# Interface substitutions in a minibinder against the UPF0102 protein H8F01_13075

The starting design is a 66-residue minibinder that lays two helices against UPF0102 protein H8F01_13075 from Xanthomonadales, whose sequence here may represent a single domain. All structures and effects described come from computational prediction, not measurement, and real binding may differ.

Target: MRAAGAAFEQRACAELQRAGFALLDRNYTTRYGELDLVMLEAGTVVFVEVRHRRYASHGGAAVSVTASKQARLVAAAELWLAAHPKHARLPCRFDVVSYDGPGDSALMHHWRGAFEAC

Starting design: SDLEIVENYRPFLQKSLKEAKADFKSKKKSGLFSKKQVRDAKNTVDALKMKLKLNARAYKVVKADQ

The two are predicted to dock like this:
Amino acid sequence: MRAAGAAFEQRACAELQRAGFALLDRNYTTRYGELDLVMLEAGTVVFVEVRHRRYASHGGAAVSVTASKQARLVAAAELWLAAHPKHARLPCRFDVVSYDGPGDSALMHHWRGAFEAC
Amino acid sequence: SDLEIVENYRPFLQKSLKEAKADFKSKKKSGLFSKKQVRDAKNTVDALKMKLKLNARAYKVVKADQ
């Protein structure tokens, strides 16, 4: 299971913007982990983890985020929210966007609410 | 520090939740608000409860790293 490169993060950002999401931040880095994309969708703050699997062997494996990775993303998300208090009262969620397959032929899957923060 | 950031955000969330609960209860009791307005007030309460849970989980991660 691999983190996506910048090209796939850009593709995910563009696709989500076409779907009506607004970009709030990207590549927000903390000691605990990095938030790939922070988006706003219909009044909800959406933290998006972008994944890529070049050699798809088990579809959907990219949606599974380990407990350790979830904890790191939660910490990074909290630091982001604390730094952007105008979003303090908005609901938030964690999504995964996965790309399965090589390069330009990779298939995009969007998993809304891929794991519970609490 | 990151720990101070997470710690200082919690009182803000707690105050916001208290205010949101009062707003929801007021709107529900009065009967003067639409179903949507009452639902939106409830959703704000639920979102703030979730943010407090996120804050608590983030505190554990950040504290352990100290």
């Amino acid at each position: 299971m691999r983190a996506a490169g910048a090209a796939f993060e850009q593709r995910a950002c563009a696709e989500l913007q076409r779907a009506g999401f607004a970009l709030l931040d990207r590549n927000y880095t903390t000691r605990y982990g990095e938030l790939d994309l922070v988006m706003l969708e219909a009044g909800t703050v959406v933290f998006v983890e972008v994944r890529h699997r070049r050699y798809a062997s088990h579809g959907g494996a990219a949606v599974s985020v380990t407990a350790s990775k979830q904890a790191r993303l939660v910490a990074a998300a909290e630091l982001w929210l604390a730094a952007h208090p105008k979003h303090a009262r908005l609901p938030c969620r964690f999504d995964v966007v996965s790309y399965d397959g090589p390069g330009d032929s990779a298939l995009m899957h969007h998993w809304r609410g891929a794991f519970e923060a609490c | 520090s990151d720990l101070e950031i997470v710690e200082n955000y919690r009182p803000f969330l707690q105050k916001s939740l208290k205010e949101a609960k009062a707003d929801f209860k007021s709107k529900k009791k009065s009967g003067l608000f639409s179903k949507k307005q009452v639902r939106d007030a409830k959703n704000t309460v639920d979102a703030l409860k979730m943010k407090l849970k996120l804050n608590a989980r983030a505190y554990k991660v950040v504290k352990a790293d100290q």

Binder helix 1 meets target Y32 and the helical surface around E78, L79 and A82. Binder helix 2 runs from the target's R89–P91 loop and C-terminal tail, past V74 and E78, to the loop bearing R31 and Y32. Each mutant is built on, and compared with, the best design so far, called the template.

## 1. Y9L

Should the binder carry Y9L, its predicted affinity for the target rises sharply. The helix 1 tyrosine lies against target E78, L81, A82 and A88. Leucine retains only E78 and A82, while binder A58 gains contact with target V74. The smaller side chain may let the helices settle more closely onto the target. This mutant becomes the template.

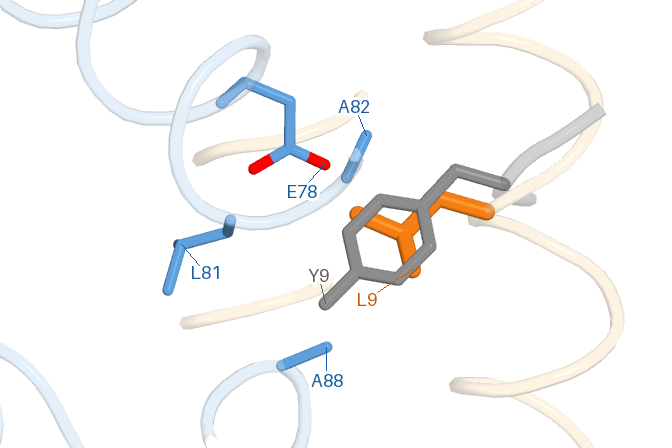
Y9L beside target E78, L81, A82 and A88, with the old side chain gray, the new one orange and target residues blue. Dashes in these pictures mark polar contacts in a single prediction; some don't hold up in repeat predictions, and the text doesn't count them.

## 2. R57S

When binding is assessed for R57S, the mutant is expected to bind far less strongly than the template. In helix 2, arginine rests against target V74 and C118 and hydrogen-bonds to the backbone of A117. Serine keeps that bond but loses the packing, suggesting that the long side chain matters as a contact surface.

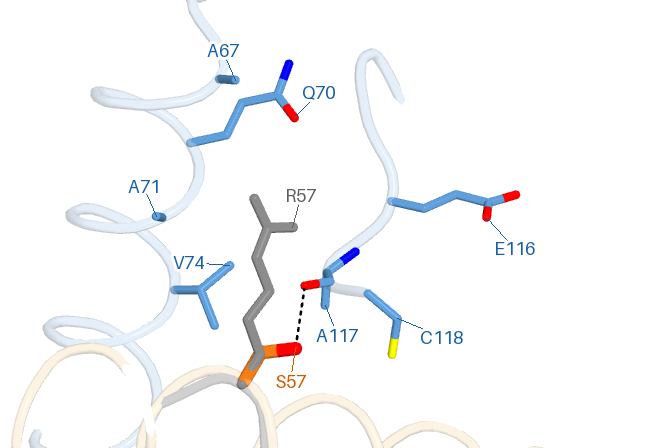
R57S with target V74, E116, A117 and C118.

## 3. T44N

Set against the template, T44N is about equal in predicted binding. Neither threonine nor asparagine makes lasting contact with the target from this helix 2 position, which probably explains why the exchange matters so little. Threonine is retained.

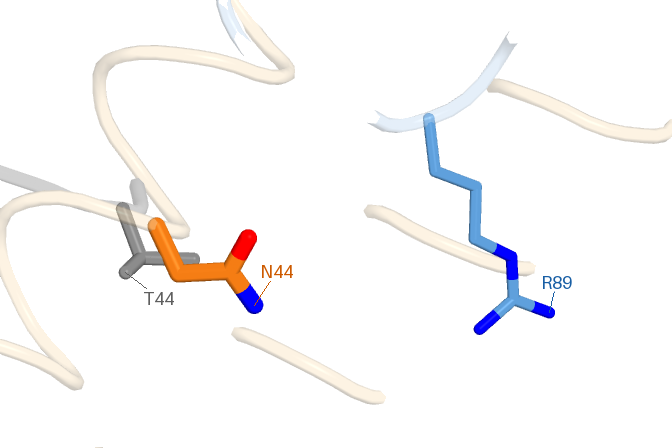
T44N near target R89.

## 4. D2G

Judged against the template, the D2G mutant's modelled hold on the target is much looser. Aspartate, at the start of helix 1, hydrogen-bonds to target Y32 and lies against both Y32 and L79. Glycine only grazes them, and added contacts from binder L48 and K51 do not compensate. Removing the side chain probably frees this end of the helix from its anchor.

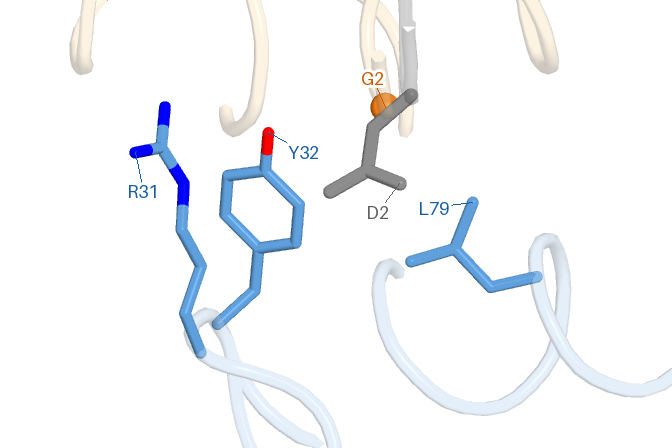
D2G with target R31, Y32 and L79.

## 5. N55F

Following N55F, the target is predicted to be bound far worse than by the template. The helix 2 asparagine sits against target E78 and hydrogen-bonds to it. The mutant cannot be placed reliably, so its contacts are unknown, but a bulky ring with no hydrogen-bond donor seems a poor partner for a carboxylate.

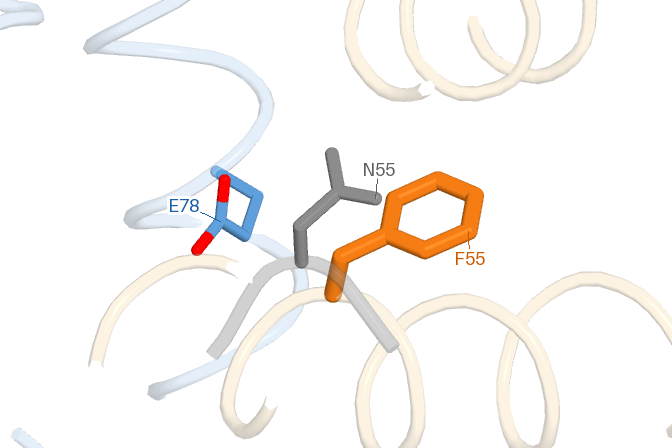
N55F beside target E78.

## 6. L54E

As a result of L54E, much of the predicted affinity is lost. Leucine, in helix 2, nestles among target V74, E78, F94 and A117. Glutamate retains only A117 and brings its negative charge close to E78, while binder A47 and A58 lose contact with target P91 and V74, respectively. Charge repulsion and lost hydrophobic packing probably both contribute.

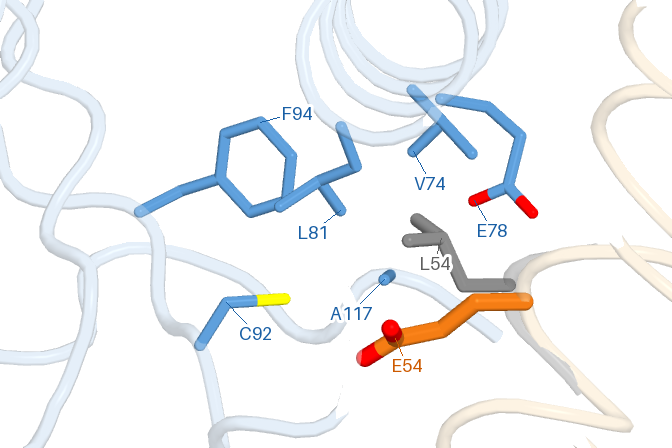
L54E among target V74, E78, F94 and A117.

## 7. K51A

With K51A, the binder's computed affinity falls steeply. The helix 2 lysine hydrogen-bonds to the backbone of target A88 and L90 and lies along R89 and L90. No dependable binding arrangement emerges for the mutant. Alanine has neither the reach nor the polar group for these bonds, which may be what secures the binder to this loop.

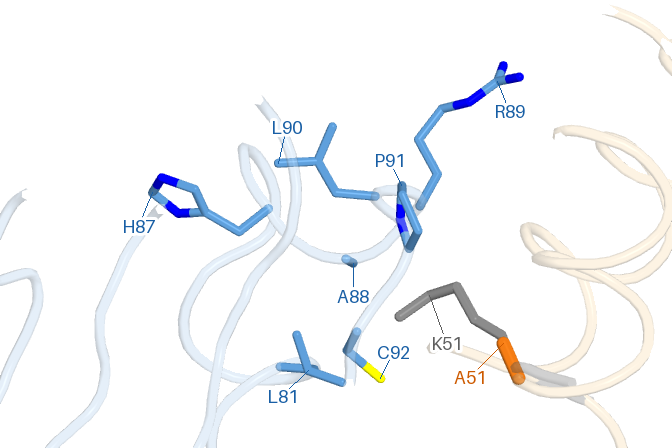
K51A laid onto the template's pose, with target A88, R89 and L90.

## 8. L13Q

The L13Q mutant is predicted to bind less strongly than the template. Leucine, in helix 1, only brushes target E78 and A88, whereas glutamine hydrogen-bonds to E78. Helix 2 contacts also change: binder M50 and K51 gain target A117 and C92, respectively, but K51 loses R89 and binder R57 loses its backbone bond to A117. The new hydrogen bond may come at the expense of the wider fit.

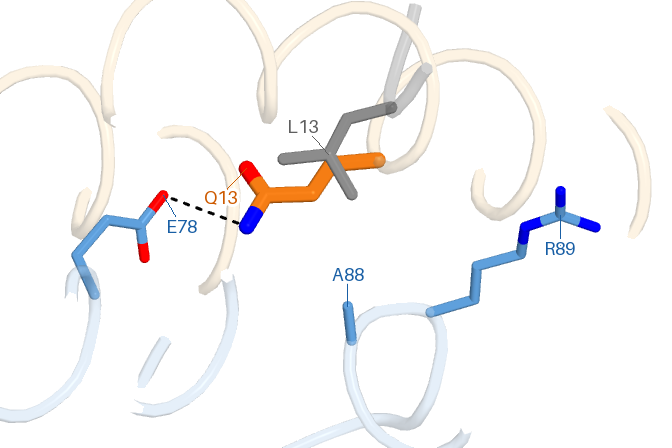
L13Q with target E78, A88 and R89.

## 9. K51F

Compared with the template, K51F proves far inferior in modelled binding. As with alanine, the mutant has no trustworthy position on the target. Phenylalanine supplies bulk but cannot donate lysine's hydrogen bonds to the backbone of target A88 and L90, so filling space appears insufficient here.

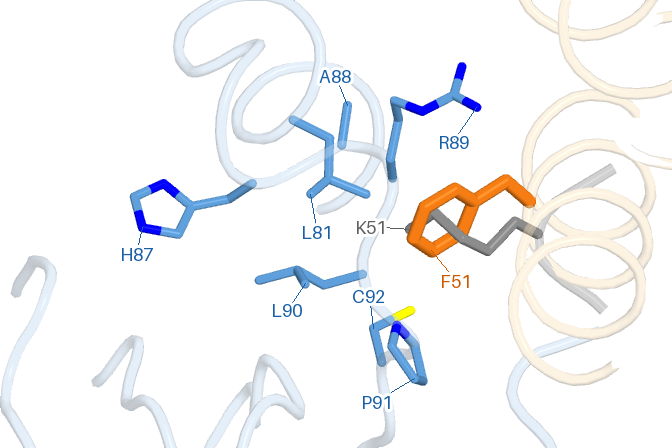
K51F with target A88, R89 and L90.

## 10. D65E

The D65E mutant's predicted hold on the target is neither firmer nor looser than the template's. At the end of helix 2, aspartate forms a salt bridge with target R31 and touches Y32. The longer glutamate keeps only the Y32 contact, implying that this peripheral salt bridge adds little. Aspartate stays.

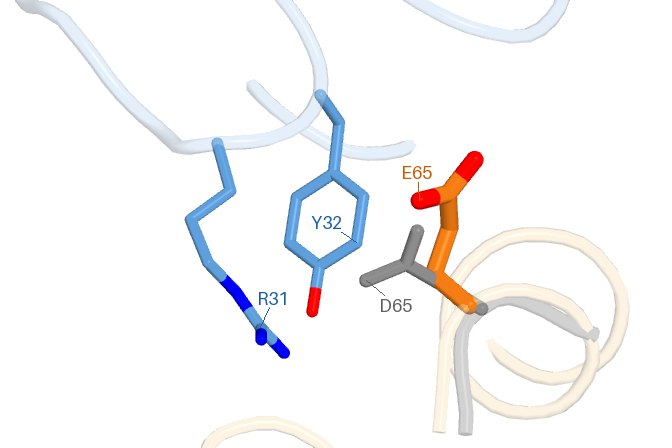
D65E beside target R31 and Y32.

## 11. R57Q

After R57Q, the target is expected to be bound much worse than by the template. Glutamine merely skims target V74 and A117, giving up arginine's packing and backbone bond. Binder K53 also loses target C118, although binder L54 picks it up and V61 reaches target Y32. Like serine, glutamine seems too short to bridge the target's helix and tail effectively.

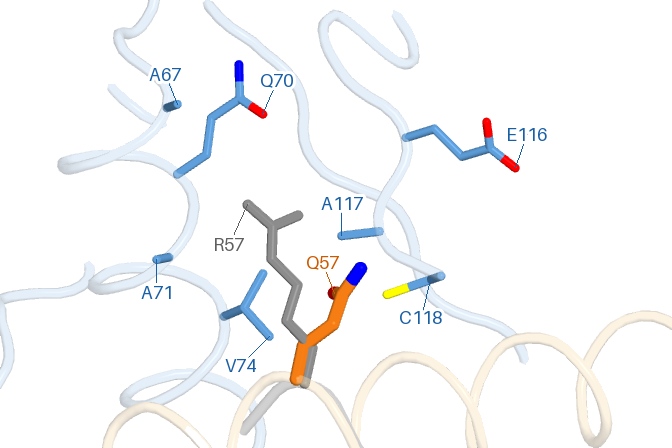
R57Q with target V74, E116, A117 and C118.

## 12. K51H

Through K51H, predicted affinity is gained. Histidine gives up lysine's contacts with target R89 and L90, but keeps the backbone bond to A88, rests against L81 and A88, and adds a hydrogen bond to E78. Binder A47 and L48 take up target L90 and R89, respectively, while binder F12 loses R89.

Unlike alanine or phenylalanine, histidine offers both a ring for packing and nitrogens for hydrogen bonding, a combination that plausibly suits this partly polar site. The mutant becomes the template.

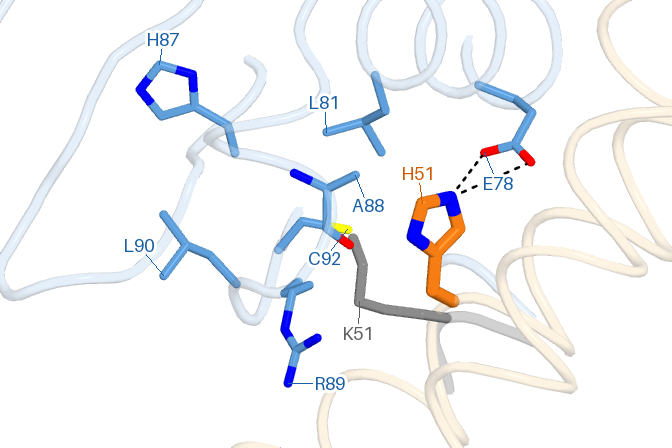
K51H among target E78, L81, A88, R89 and L90.

## 13. V6L

If the binder carries V6L, its modelled affinity drops. In helix 1, valine makes only glancing contact with target E78 and L79, whereas leucine presses against both. Binder A58 and V61 also gain contacts, but binder I5 loses target L79, and binder L9 and N55 lose their packing against E78. The extra bulk seems to displace useful neighbors.

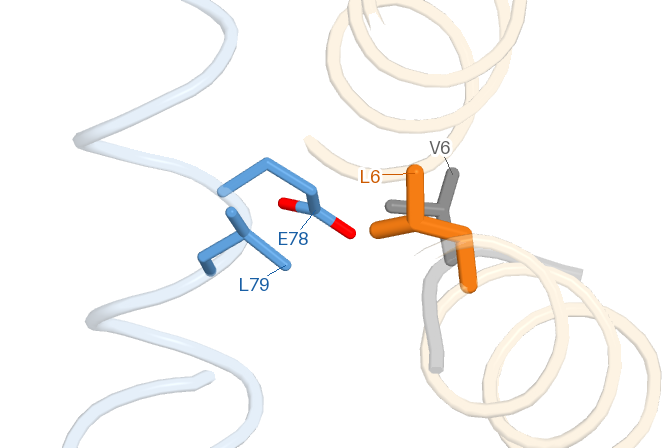
V6L beside target E78 and L79.

## 14. D65S

Assessed for binding, D65S is predicted to be about as strong as the template. Serine forfeits the salt bridge to target R31 and scarcely reaches Y32. Together with the glutamate mutant, this suggests that the position is tolerant in both charge and length. The template is unchanged.

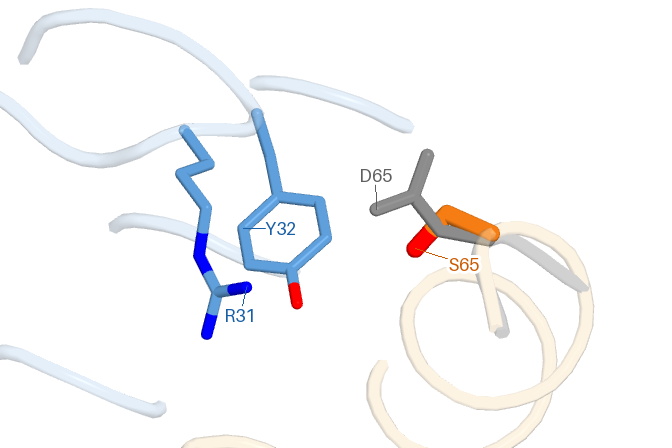
D65S beside target R31 and Y32.

## 15. K53H

Set beside the template, K53H is essentially indistinguishable in computed binding. Lysine and histidine both touch target C118 from helix 2, so this contact with the tail apparently needs no full positive charge. Lysine is kept.

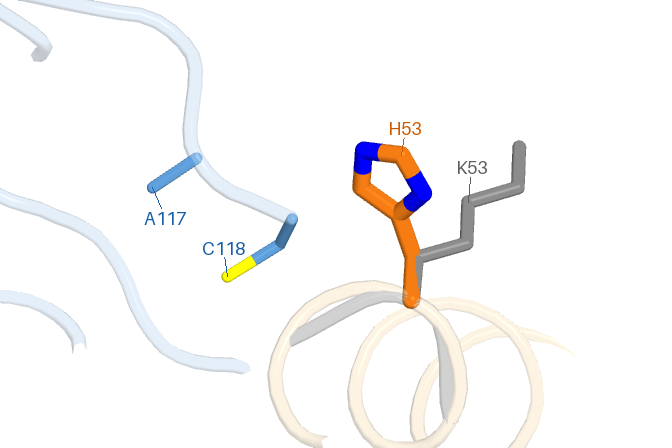
K53H with target A117 and C118.

## 16. S16E

Relative to the template, the S16E mutant's predicted grip is firmer. The helix 1 serine hardly reaches target R89, whereas glutamate has the length and charge to form a salt bridge with it. Binder T44 now also contacts R89, suggesting that the arginine is held between the two helices. This mutant becomes the template.

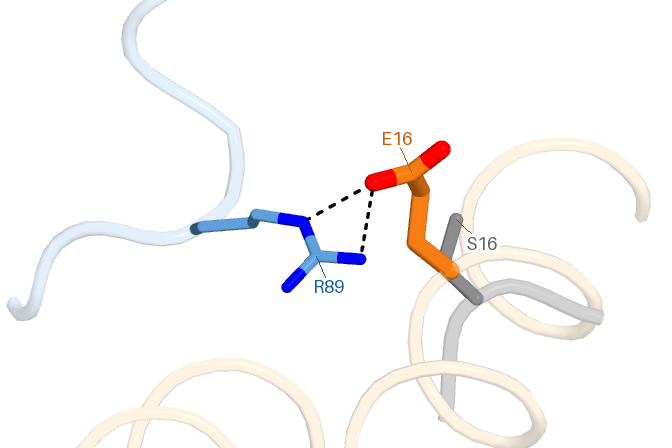
S16E beside target R89.

## 17. A47M

Following A47M, modelled binding is far worse than the template's. Alanine, in helix 2, fits against target L90 and P91. Methionine retains only P91, and binder T44 and L48 both lose target R89, despite new contacts from binder M50 and V61 elsewhere. The larger side chain probably pushes the helix away from the loop.

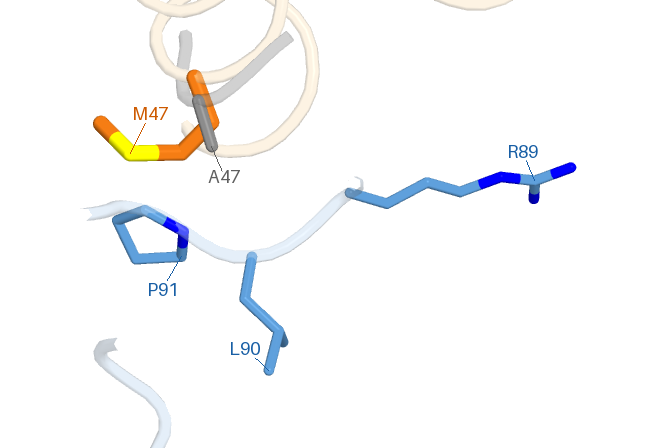
A47M with target R89, L90 and P91.

## 18. L13I

L13I results in a large loss of predicted affinity. Leucine lightly touches target E78 and A88, and isoleucine only E78, while binder T44 and A47 lose target R89 and L90, respectively. Such faint direct contacts do not explain the size of the effect. Since glutamine is also unfavorable, leucine's shape may help position the binder's helices.

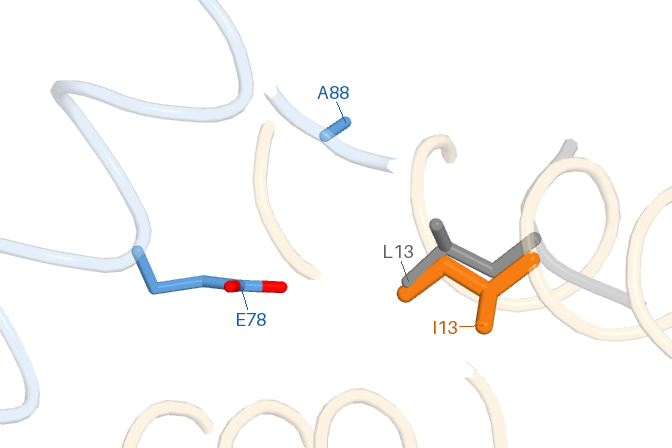
L13I with target E78 and A88.

## The final design and what the target favors

The best design is Y9L/S16E/K51H, which is predicted to bind far more strongly than the starting design, with a confidently modelled interface.

Final design: SDLEIVENLRPFLQKELKEAKADFKSKKKSGLFSKKQVRDAKNTVDALKMHLKLNARAYKVVKADQ

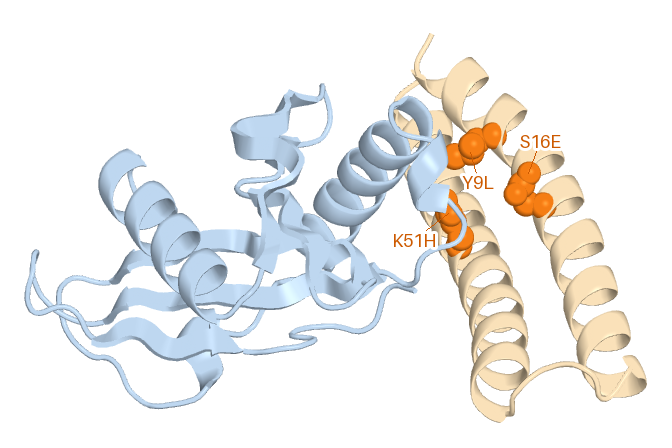
The final complex, with the target pale blue, the binder pale orange and side chains that differ from the start as orange spheres.

At the center of the interface, the predictions favor hydrogen-bond donors around target E78, supplied by binder H51 and N55, alongside hydrophobic L54 against target V74 and F94. Leucine is preferred to tyrosine at binder position 9. At the edges, they favor D2 bonded to target Y32, the long R57 spanning target V74 and the tail, an acidic residue at 16 paired with target R89, and a small one at 47 against target L90 and P91. Binder positions 44, 53 and 65 tolerate the substitutions tried, although 44 is varied only before it meets R89.

The predictions argue against negative charge at binder position 54, phenylalanine at 51 or 55, truncation at 2, 51 or 57, extra bulk at 6 or 47, and glutamine or isoleucine in place of L13. Added contacts appear to help only where they preserve the fit of both helices.